Side-chain edits in a nanobody against AcpP

The target is the putative acyl carrier protein AcpP from Magnetospira sp.

Target sequence: MSQETMETEVRHLLAAIIDTDAAALTPEAAINSFPGWDSFAHMNIMMMLNETFQVPIDETTIIRCTSLSGILEMLKT

Starting nanobody, numbered sequentially along the chain: QVQLVESGGGSVQAGGSLRLSCAASGYTSSIFAMGWFRQAPGKEREGVAALIVSVGIPYYADSVKGRFTVSLDNAKNTVYLQMNSLKPEDTALYYCAAKDLSSRGRGPAGRVSYWGQGTQVTVSA

Modelled complex:
């Protein structure tokens, strides 16, 4: 999967979980600062990352994936 | 299979403080987030404060930032809401909420797996 296709898919999946427009998600969009990205939404985001991209759910990944930029950096590896 | 019981509600004058408690029982090891919602008469239930259990990352609604603090006592499976500088606008029924990985609903309430019965908070001018 190309980097650009993965980023597009991530934005759409996040937008669905947070209930927002994918175009509103800038790299700085994050828990506590972006409308709708609360603790409950964040755990749904972690479940999506686990199911779609095989990201493990643990203390490290939960912290690293708290913003769109953090998620995209995690997925580069 | 998880039960949530709130306590600590009551009546206070504006500027006062209250501390809500929510004790979880049952399969609590499956809980990943816990927090508080509130519903005033004629309004929709709204999120107030929450945290991610394993890492303690908190969330606060803008209307309560700086006044409310959410915390967790893991040994007691109990989440707290310390409410300071209370305003009449904080008057509502306050519900404890918890999430395991089974719920995938949309919107703030749809993400919640378990609800408490609610505890009333009334703030007089």
């Amino acid at each position: 999967m190309s980097q650009e296709t993965m980023e597009t898919e991530v934005r759409h999946l996040l937008a669905a979980i947070i209930d927002t427009d994918a175009a509103a998600l800038t790299p700085e969009a994050a828990i506590n600062s972006f409308p709708g990205w609360d603790s409950f939404a964040h755990m749904n985001i972690m479940m999506m990352l686990n199911e779609t991209f095989q990201v493990p759910i643990d203390e490290t990944t939960i912290i690293r994936c708290t913003s769109l930029s953090g998620i995209l950096e995690m997925l580069k590896t | 299979q998880v039960q949530l019981v709130e306590s600590g509600g009551g009546s206070v004058q504006a500027g006062g403080s209250l501390r809500l408690s929510c004790a979880a029982s049952g399969y609590t090891s499956s809980i990943f987030a816990m927090g508080w919602f509130r519903q005033a008469p004629g309004k929709e239930r709204e999120g107030v404060a929450a945290l991610i259990v394993s890492v303690g990352i908190p969330y606060y609604a803008d209307s309560v930032k700086g006044r409310f603090t959410v915390s967790l006592d893991n040994a007691k499976n109990t989440v707290y809401l310390q409410m300071n500088s209370l305003k009449p606008e904080d008057t509502a029924l306050y519900y404890c909420a918890a999430k395991d990985l089974s719920s995938r609903g949309r919107g703030p309430a749809g993400r919640v797996s378990y609800w408490g019965q609610g505890t009333q908070v009334t703030v007089s001018a």

All structures and effects here come from computation, not measurement, and real binding may differ.

Trial 1. G35F/L101Y/R106A, placed in the template (the best design so far, here the starting nanobody), shifts predicted binding unfavorably. Beforehand, binder G35 in CDR1 grazes target F40, while in CDR3, L101 rests on target M47 and R106 meets target A16 and forms a salt bridge with D19. The variant has no reliable placement. Crowding near F40 or losing the charge pair could be responsible, but the edits cannot be separated.

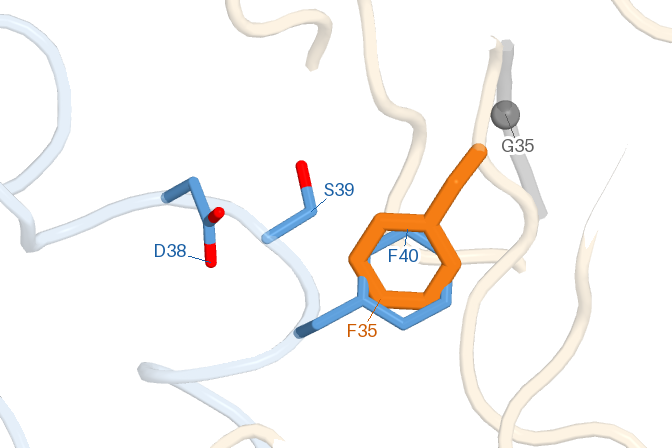
G35F near target D38, S39 and F40, overlaid on the template's pose, with the old side chain gray, the new one orange and target residues blue. Only one of the repeated predictions is pictured each time, with dashes for its possible hydrogen bonds; some don't hold up in repeat predictions, and the text doesn't count them.

Trial 2. When R111G is introduced into the template, predicted binding is weakened. Binder R111 in CDR3 forms a salt bridge with target D38, hydrogen bonds to the backbone of I17 and lies against F40 and A41. Glycine has no side chain for any of this, and the pose becomes uncertain. With its surroundings unchanged, the arginine seems to serve as an anchor.

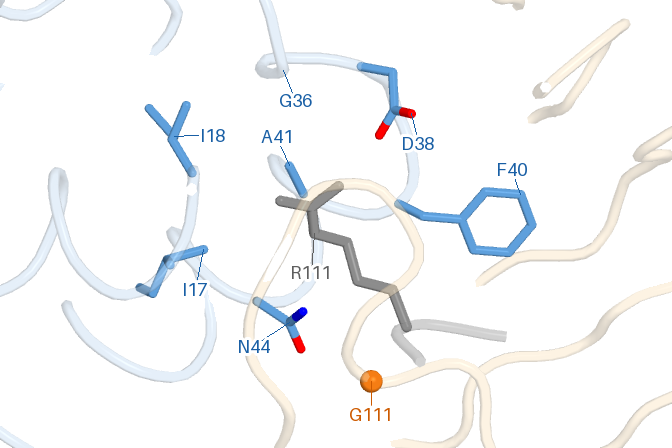
R111G with target I17, D38, F40 and A41.

Trial 3. Adding K99V/R104F/R111G to the binder should make binding much weaker. In CDR3, K99 lies along target F40, M43 and N44 and hydrogen bonds to N44, while R104 covers target M47 and pairs with E51. No dependable pose remains. The drop exceeds that of R111G alone, suggesting an added cost from replacing one or both of these long, charged side chains with hydrophobic ones.

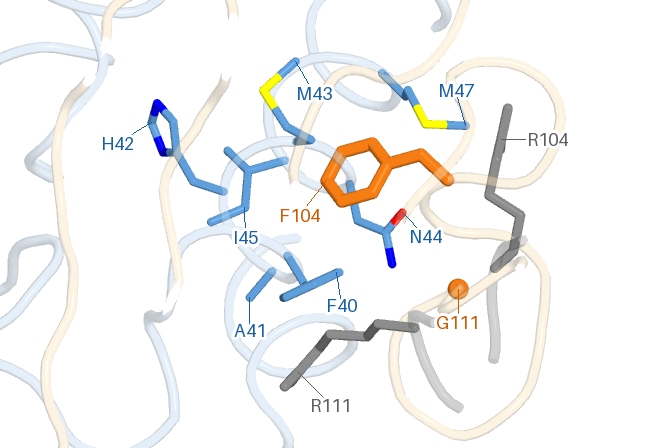
R104F and R111G overlaid on the template's pose, near target F40, M43, N44 and M47.

Trial 4. What is modeled here is G35D/L51N/Y59G, and it appears to impair binding severely. Binder G35 skims target F40, and in CDR2, L51 skims target S39 while Y59 leans on target N32 and D38. The variant's position is unresolved. Putting a charge beside F40, making a hydrophobic position polar and deleting an aromatic ring are all plausible costs.

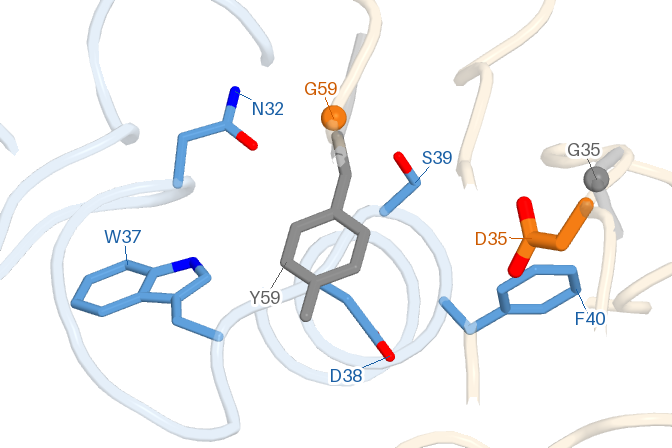
Y59G and G35D overlaid on the template's pose, with target N32, D38, S39 and F40.

Trial 5. Variant S54T/Y59R/S103R is predicted to be strongly affinity-lowering. Binder S54 in CDR2 only brushes target E59 and I62, as S103 in CDR3 does target N44 and M47. Arginine at binder position 59 might look like a partner for target D38, but no credible complex emerges to support that. Losing the tyrosine's packing may matter, though the other edits cloud the picture.

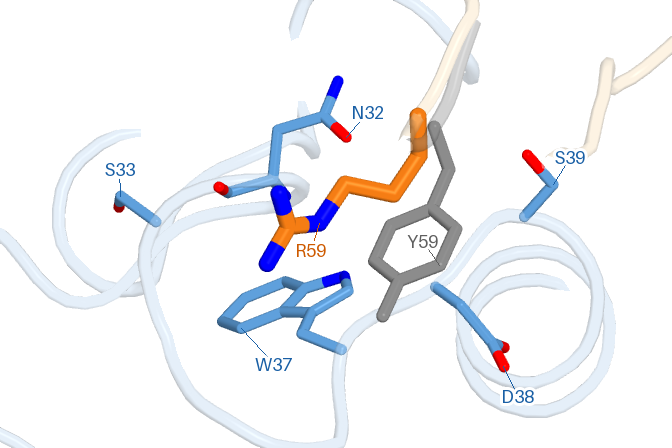
Y59R overlaid on the template's pose, beside target N32, D38 and S39.

Trial 6. The predicted affinity conferred by L101W about equals that of the template. Where the leucine meets only target M47, the larger ring also reaches target M43 and I57, and binder F32 picks up target H42. In exchange, binder I52 loses target M43, K99 loses its packing on target N44, and R104 loses its salt bridge to target E51. The gains and losses seem to cancel, and the edit is not kept.

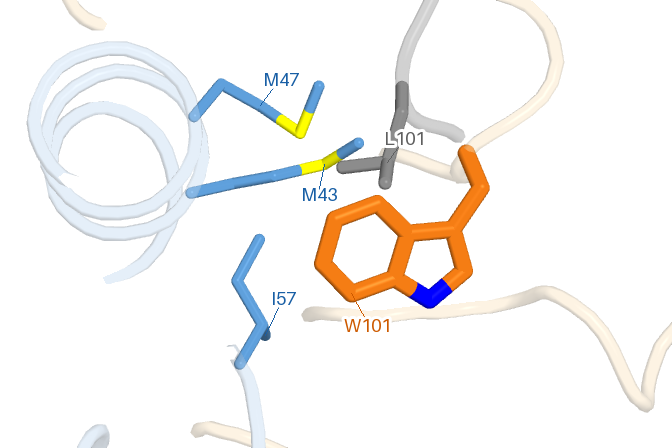
L101W with target M43, M47 and I57.

Trial 7. S54A, placed in the template, moves predicted binding in an unfavorable direction. Binder S54 has only glancing contact with target E59 and I62, yet removing its hydroxyl leaves the pose in doubt. The contacts do not explain this. Perhaps serine helps shape CDR2.

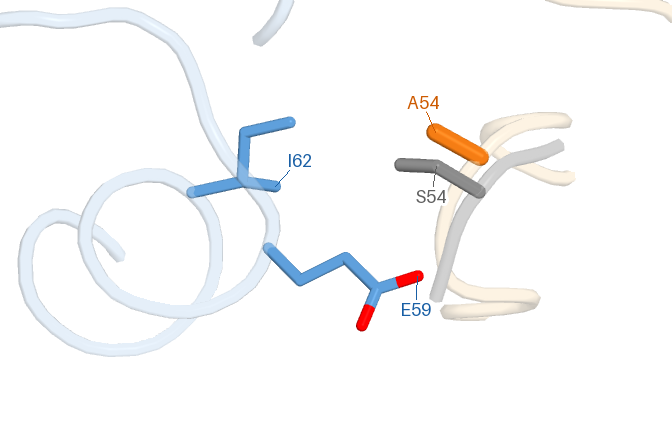
S54A next to target E59 and I62.

Trial 8. With L51N/I52M/R111Y in the template, binding is expected to weaken. Binder L51 is marginal to the interface, but I52 sits against target S39, H42, M43 and I62. Methionine trades its branched shape for a flexible chain, and tyrosine cannot reproduce R111's salt bridge to target D38. The variant is not placed reliably, and no single edit can be blamed.

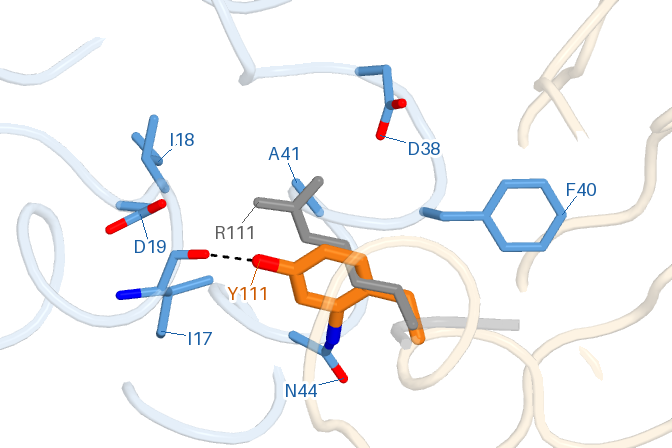
R111Y with target I17, D38, F40 and A41.

Trial 9. Adding A50Q/I52H/R106W should make binding weaker. Binder A50 in CDR2 lies against target F40, where glutamine may be too large. Histidine brings polarity to I52's partly hydrophobic site, and tryptophan gives up R106's pairing with target D19. Without a trustworthy pose, these remain possibilities.

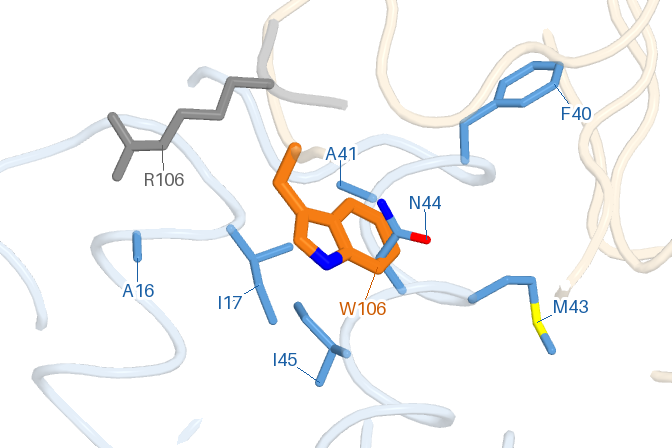
R106W overlaid on the template's pose, near target A16, I17, F40 and A41.

Trial 10. The edit modeled next is R111K, and it appears to impair binding. Lysine keeps the positive charge, yet the complex becomes uncertain. In this template, charge alone seems insufficient: arginine's longer reach and branched tip may be what lets it engage both target D38 and the backbone of I17.

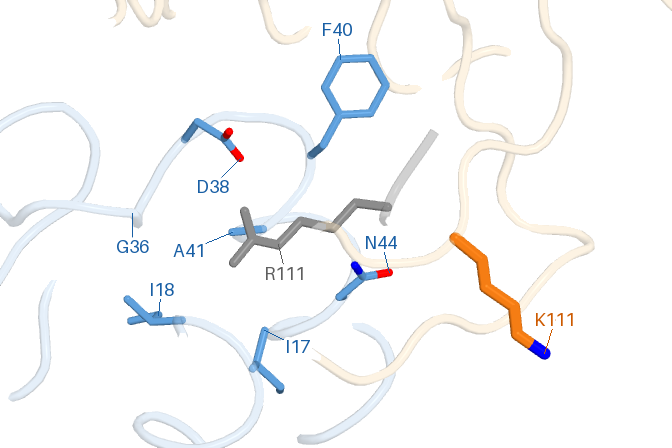
R111K with target I17, D38, F40 and A41.

Trial 11. Variant M34R/S54G/L101M comes out of the prediction as sharply affinity-lowering, with no settled pose. Binder M34 in CDR1 hardly meets target F40, but this position usually points into a nanobody's core, where arginine would be disruptive. Binder S54 again loses its hydroxyl, while methionine is a mild replacement for L101 against target M47. Their separate effects are unknown.

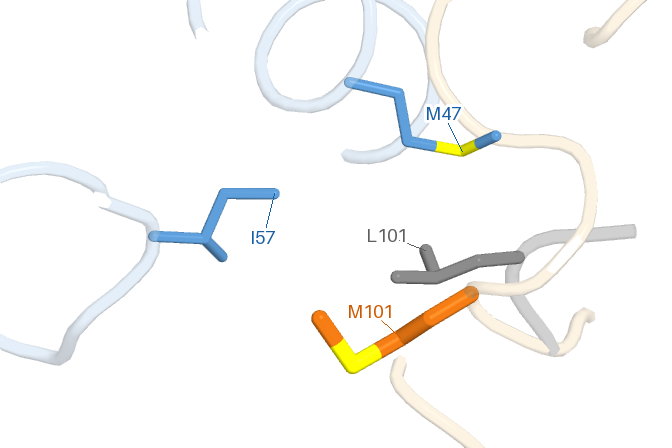
L101M overlaid on the template's pose, beside target M47 and I57.

Trial 12. The computed affinity of I57T/P108S/R111G exceeds that of the template, and this variant becomes the new template. In CDR2, binder I57 packs against target I31, whereas T57 hydrogen bonds to target E59. In CDR3, P108 has no lasting contact, whereas S108 hydrogen bonds to target D38 and touches A41. G111 gives up the arginine's interactions and merely grazes target N44.

The pose also shifts. Binder F32 gains target M47 and I57, binder A33 moves from target S39 and F40 to M43, and binder I52 leaves S39. Since R111G alone is unfavorable, one or both companion edits apparently compensate, perhaps by supporting a pose that no longer needs the arginine.

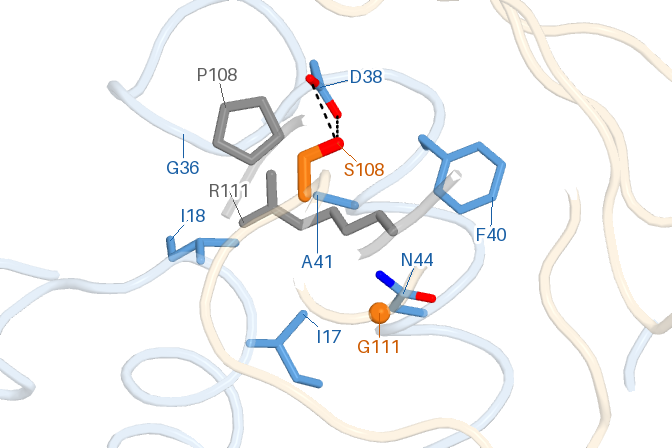
R111G and P108S with target I17, D38, A41 and N44.

Trial 13. G35S, placed in the new template, shifts predicted binding very unfavorably. Binder G35 is at most in light contact with target F40, yet even serine leaves no reliable pose. Together with the earlier variants carrying F35 and D35, this suggests that the absence of a side chain leaves room for the target's ring.

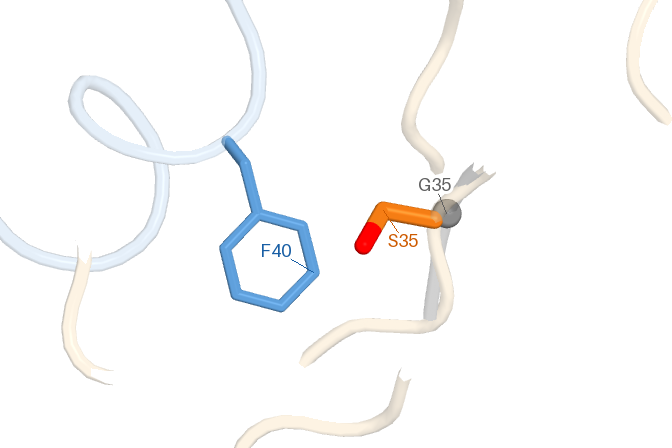
G35S overlaid on the template's pose, next to target F40.

Trial 14. When L51S is introduced, predicted binding is greatly weakened. The binder's leucine brushes target M43 and the serine brushes target S39, a difference too small to explain the result. A hydrophobic side chain here may brace CDR2 from within, which would also fit the poorer variants containing L51N.

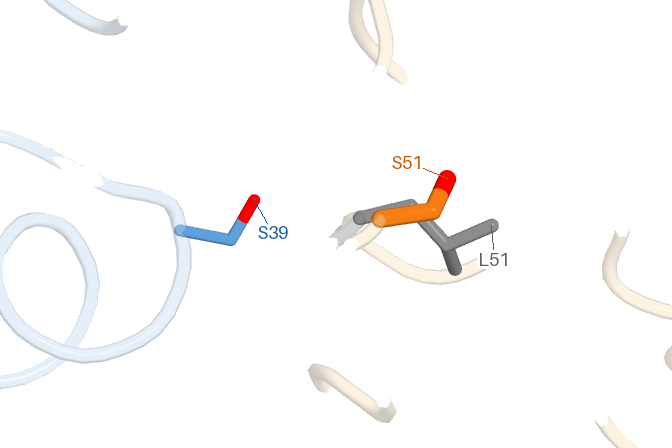
L51S near target S39, with the template's binder laid onto the new pose.

Trial 15. Adding I52W should make binding far weaker. Binder I52 now nestles among target M43, M46, I57 and I62, all hydrophobic, and the tryptophan variant finds no convincing placement. Its ring is probably too large. The earlier methionine and histidine variants, though they carry other edits, are also consistent with a preference for a compact, branched side chain.

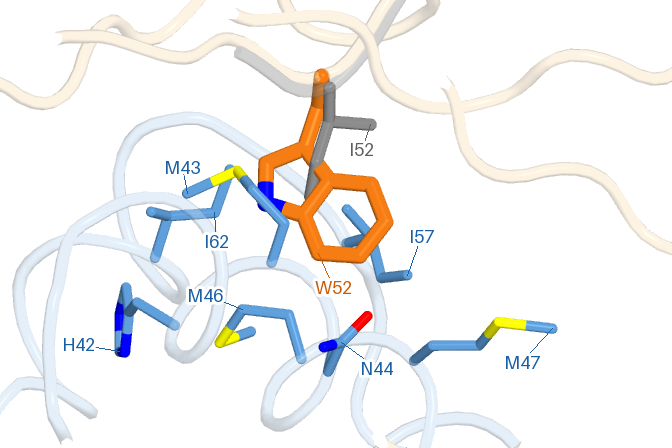
I52W overlaid on the template's pose, among target M43, M46, I57 and I62.

Trial 16. What is modeled in this case is G105Y, and it appears to enhance binding greatly, so it is kept. Binder G105 in CDR3 grazes target A16 and I17, while the tyrosine makes no persistent target contact. Binder R106 even loses its packing and salt bridge with target D19, and S108 its hydrogen bond to target D38. The contacts do not account for the gain, though replacing glycine might steady the loop.

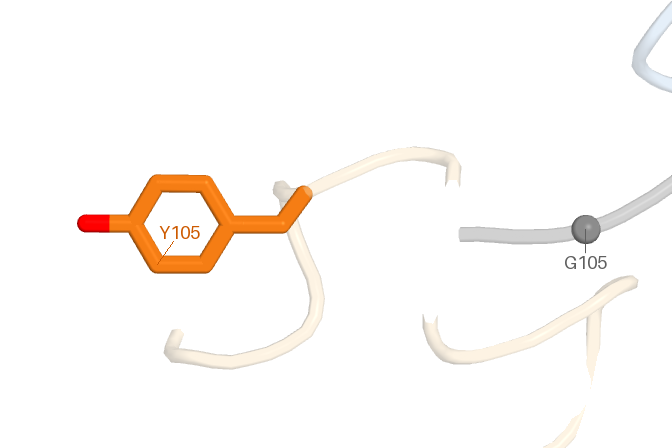
G105Y with the template's binder laid onto the new pose and no target residue near enough to draw.

The best design overall carries I57T/G105Y/P108S/R111G. It is predicted to bind far better than the start, with a confidently modeled interface.

Final sequence: QVQLVESGGGSVQAGGSLRLSCAASGYTSSIFAMGWFRQAPGKEREGVAALIVSVGTPYYADSVKGRFTVSLDNAKNTVYLQMNSLKPEDTALYYCAAKDLSSRYRGSAGGVSYWGQGTQVTVSA

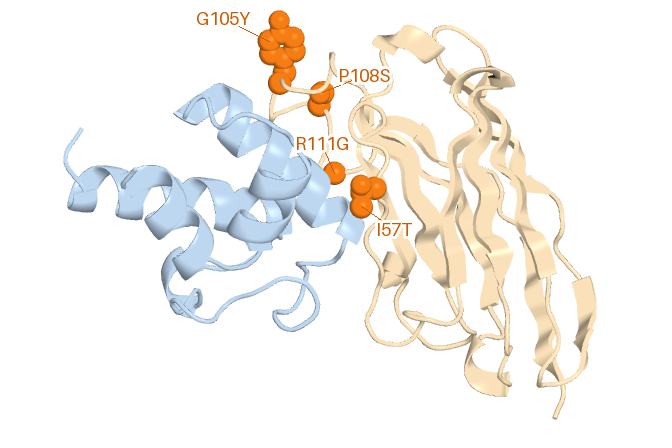
The whole final complex, with the target pale blue, the binder pale orange and side chains that differ from the start as orange spheres.

The predictions favor a binder that covers the target's hydrophobic helical surface with closely fitting side chains. Target F40 is surrounded by binder F37, A50, A97, V112 and the chain of K99, with G35 apparently leaving it space. Target M43, M46, M47, I57, I62 and I63 are covered by the aromatic F32 and Y59, the small A33 and the branched I52 and V55 of the binder.

Around that core, the modeled complex uses polar partners. Target N44 hydrogen bonds to binder K99 and the backbone of G111, target N32 to binder D62 and the backbone of Y60, and target S39 through a backbone contact with binder Y59. Binder T57 rests on target E59 and R106 on target L13. The starting salt bridges prove dispensable in this pose.

The predictions favor keeping I57T/P108S/R111G together, along with Y105. They argue against adding a side chain at binder position 35, a bulky ring at 52 or a polar residue at 51, and, in the starting pose, against removing S54's hydroxyl or replacing R111 on its own. Extra bulk at binder position 101 brings no predicted gain, while several positions that scarcely touch the target matter considerably.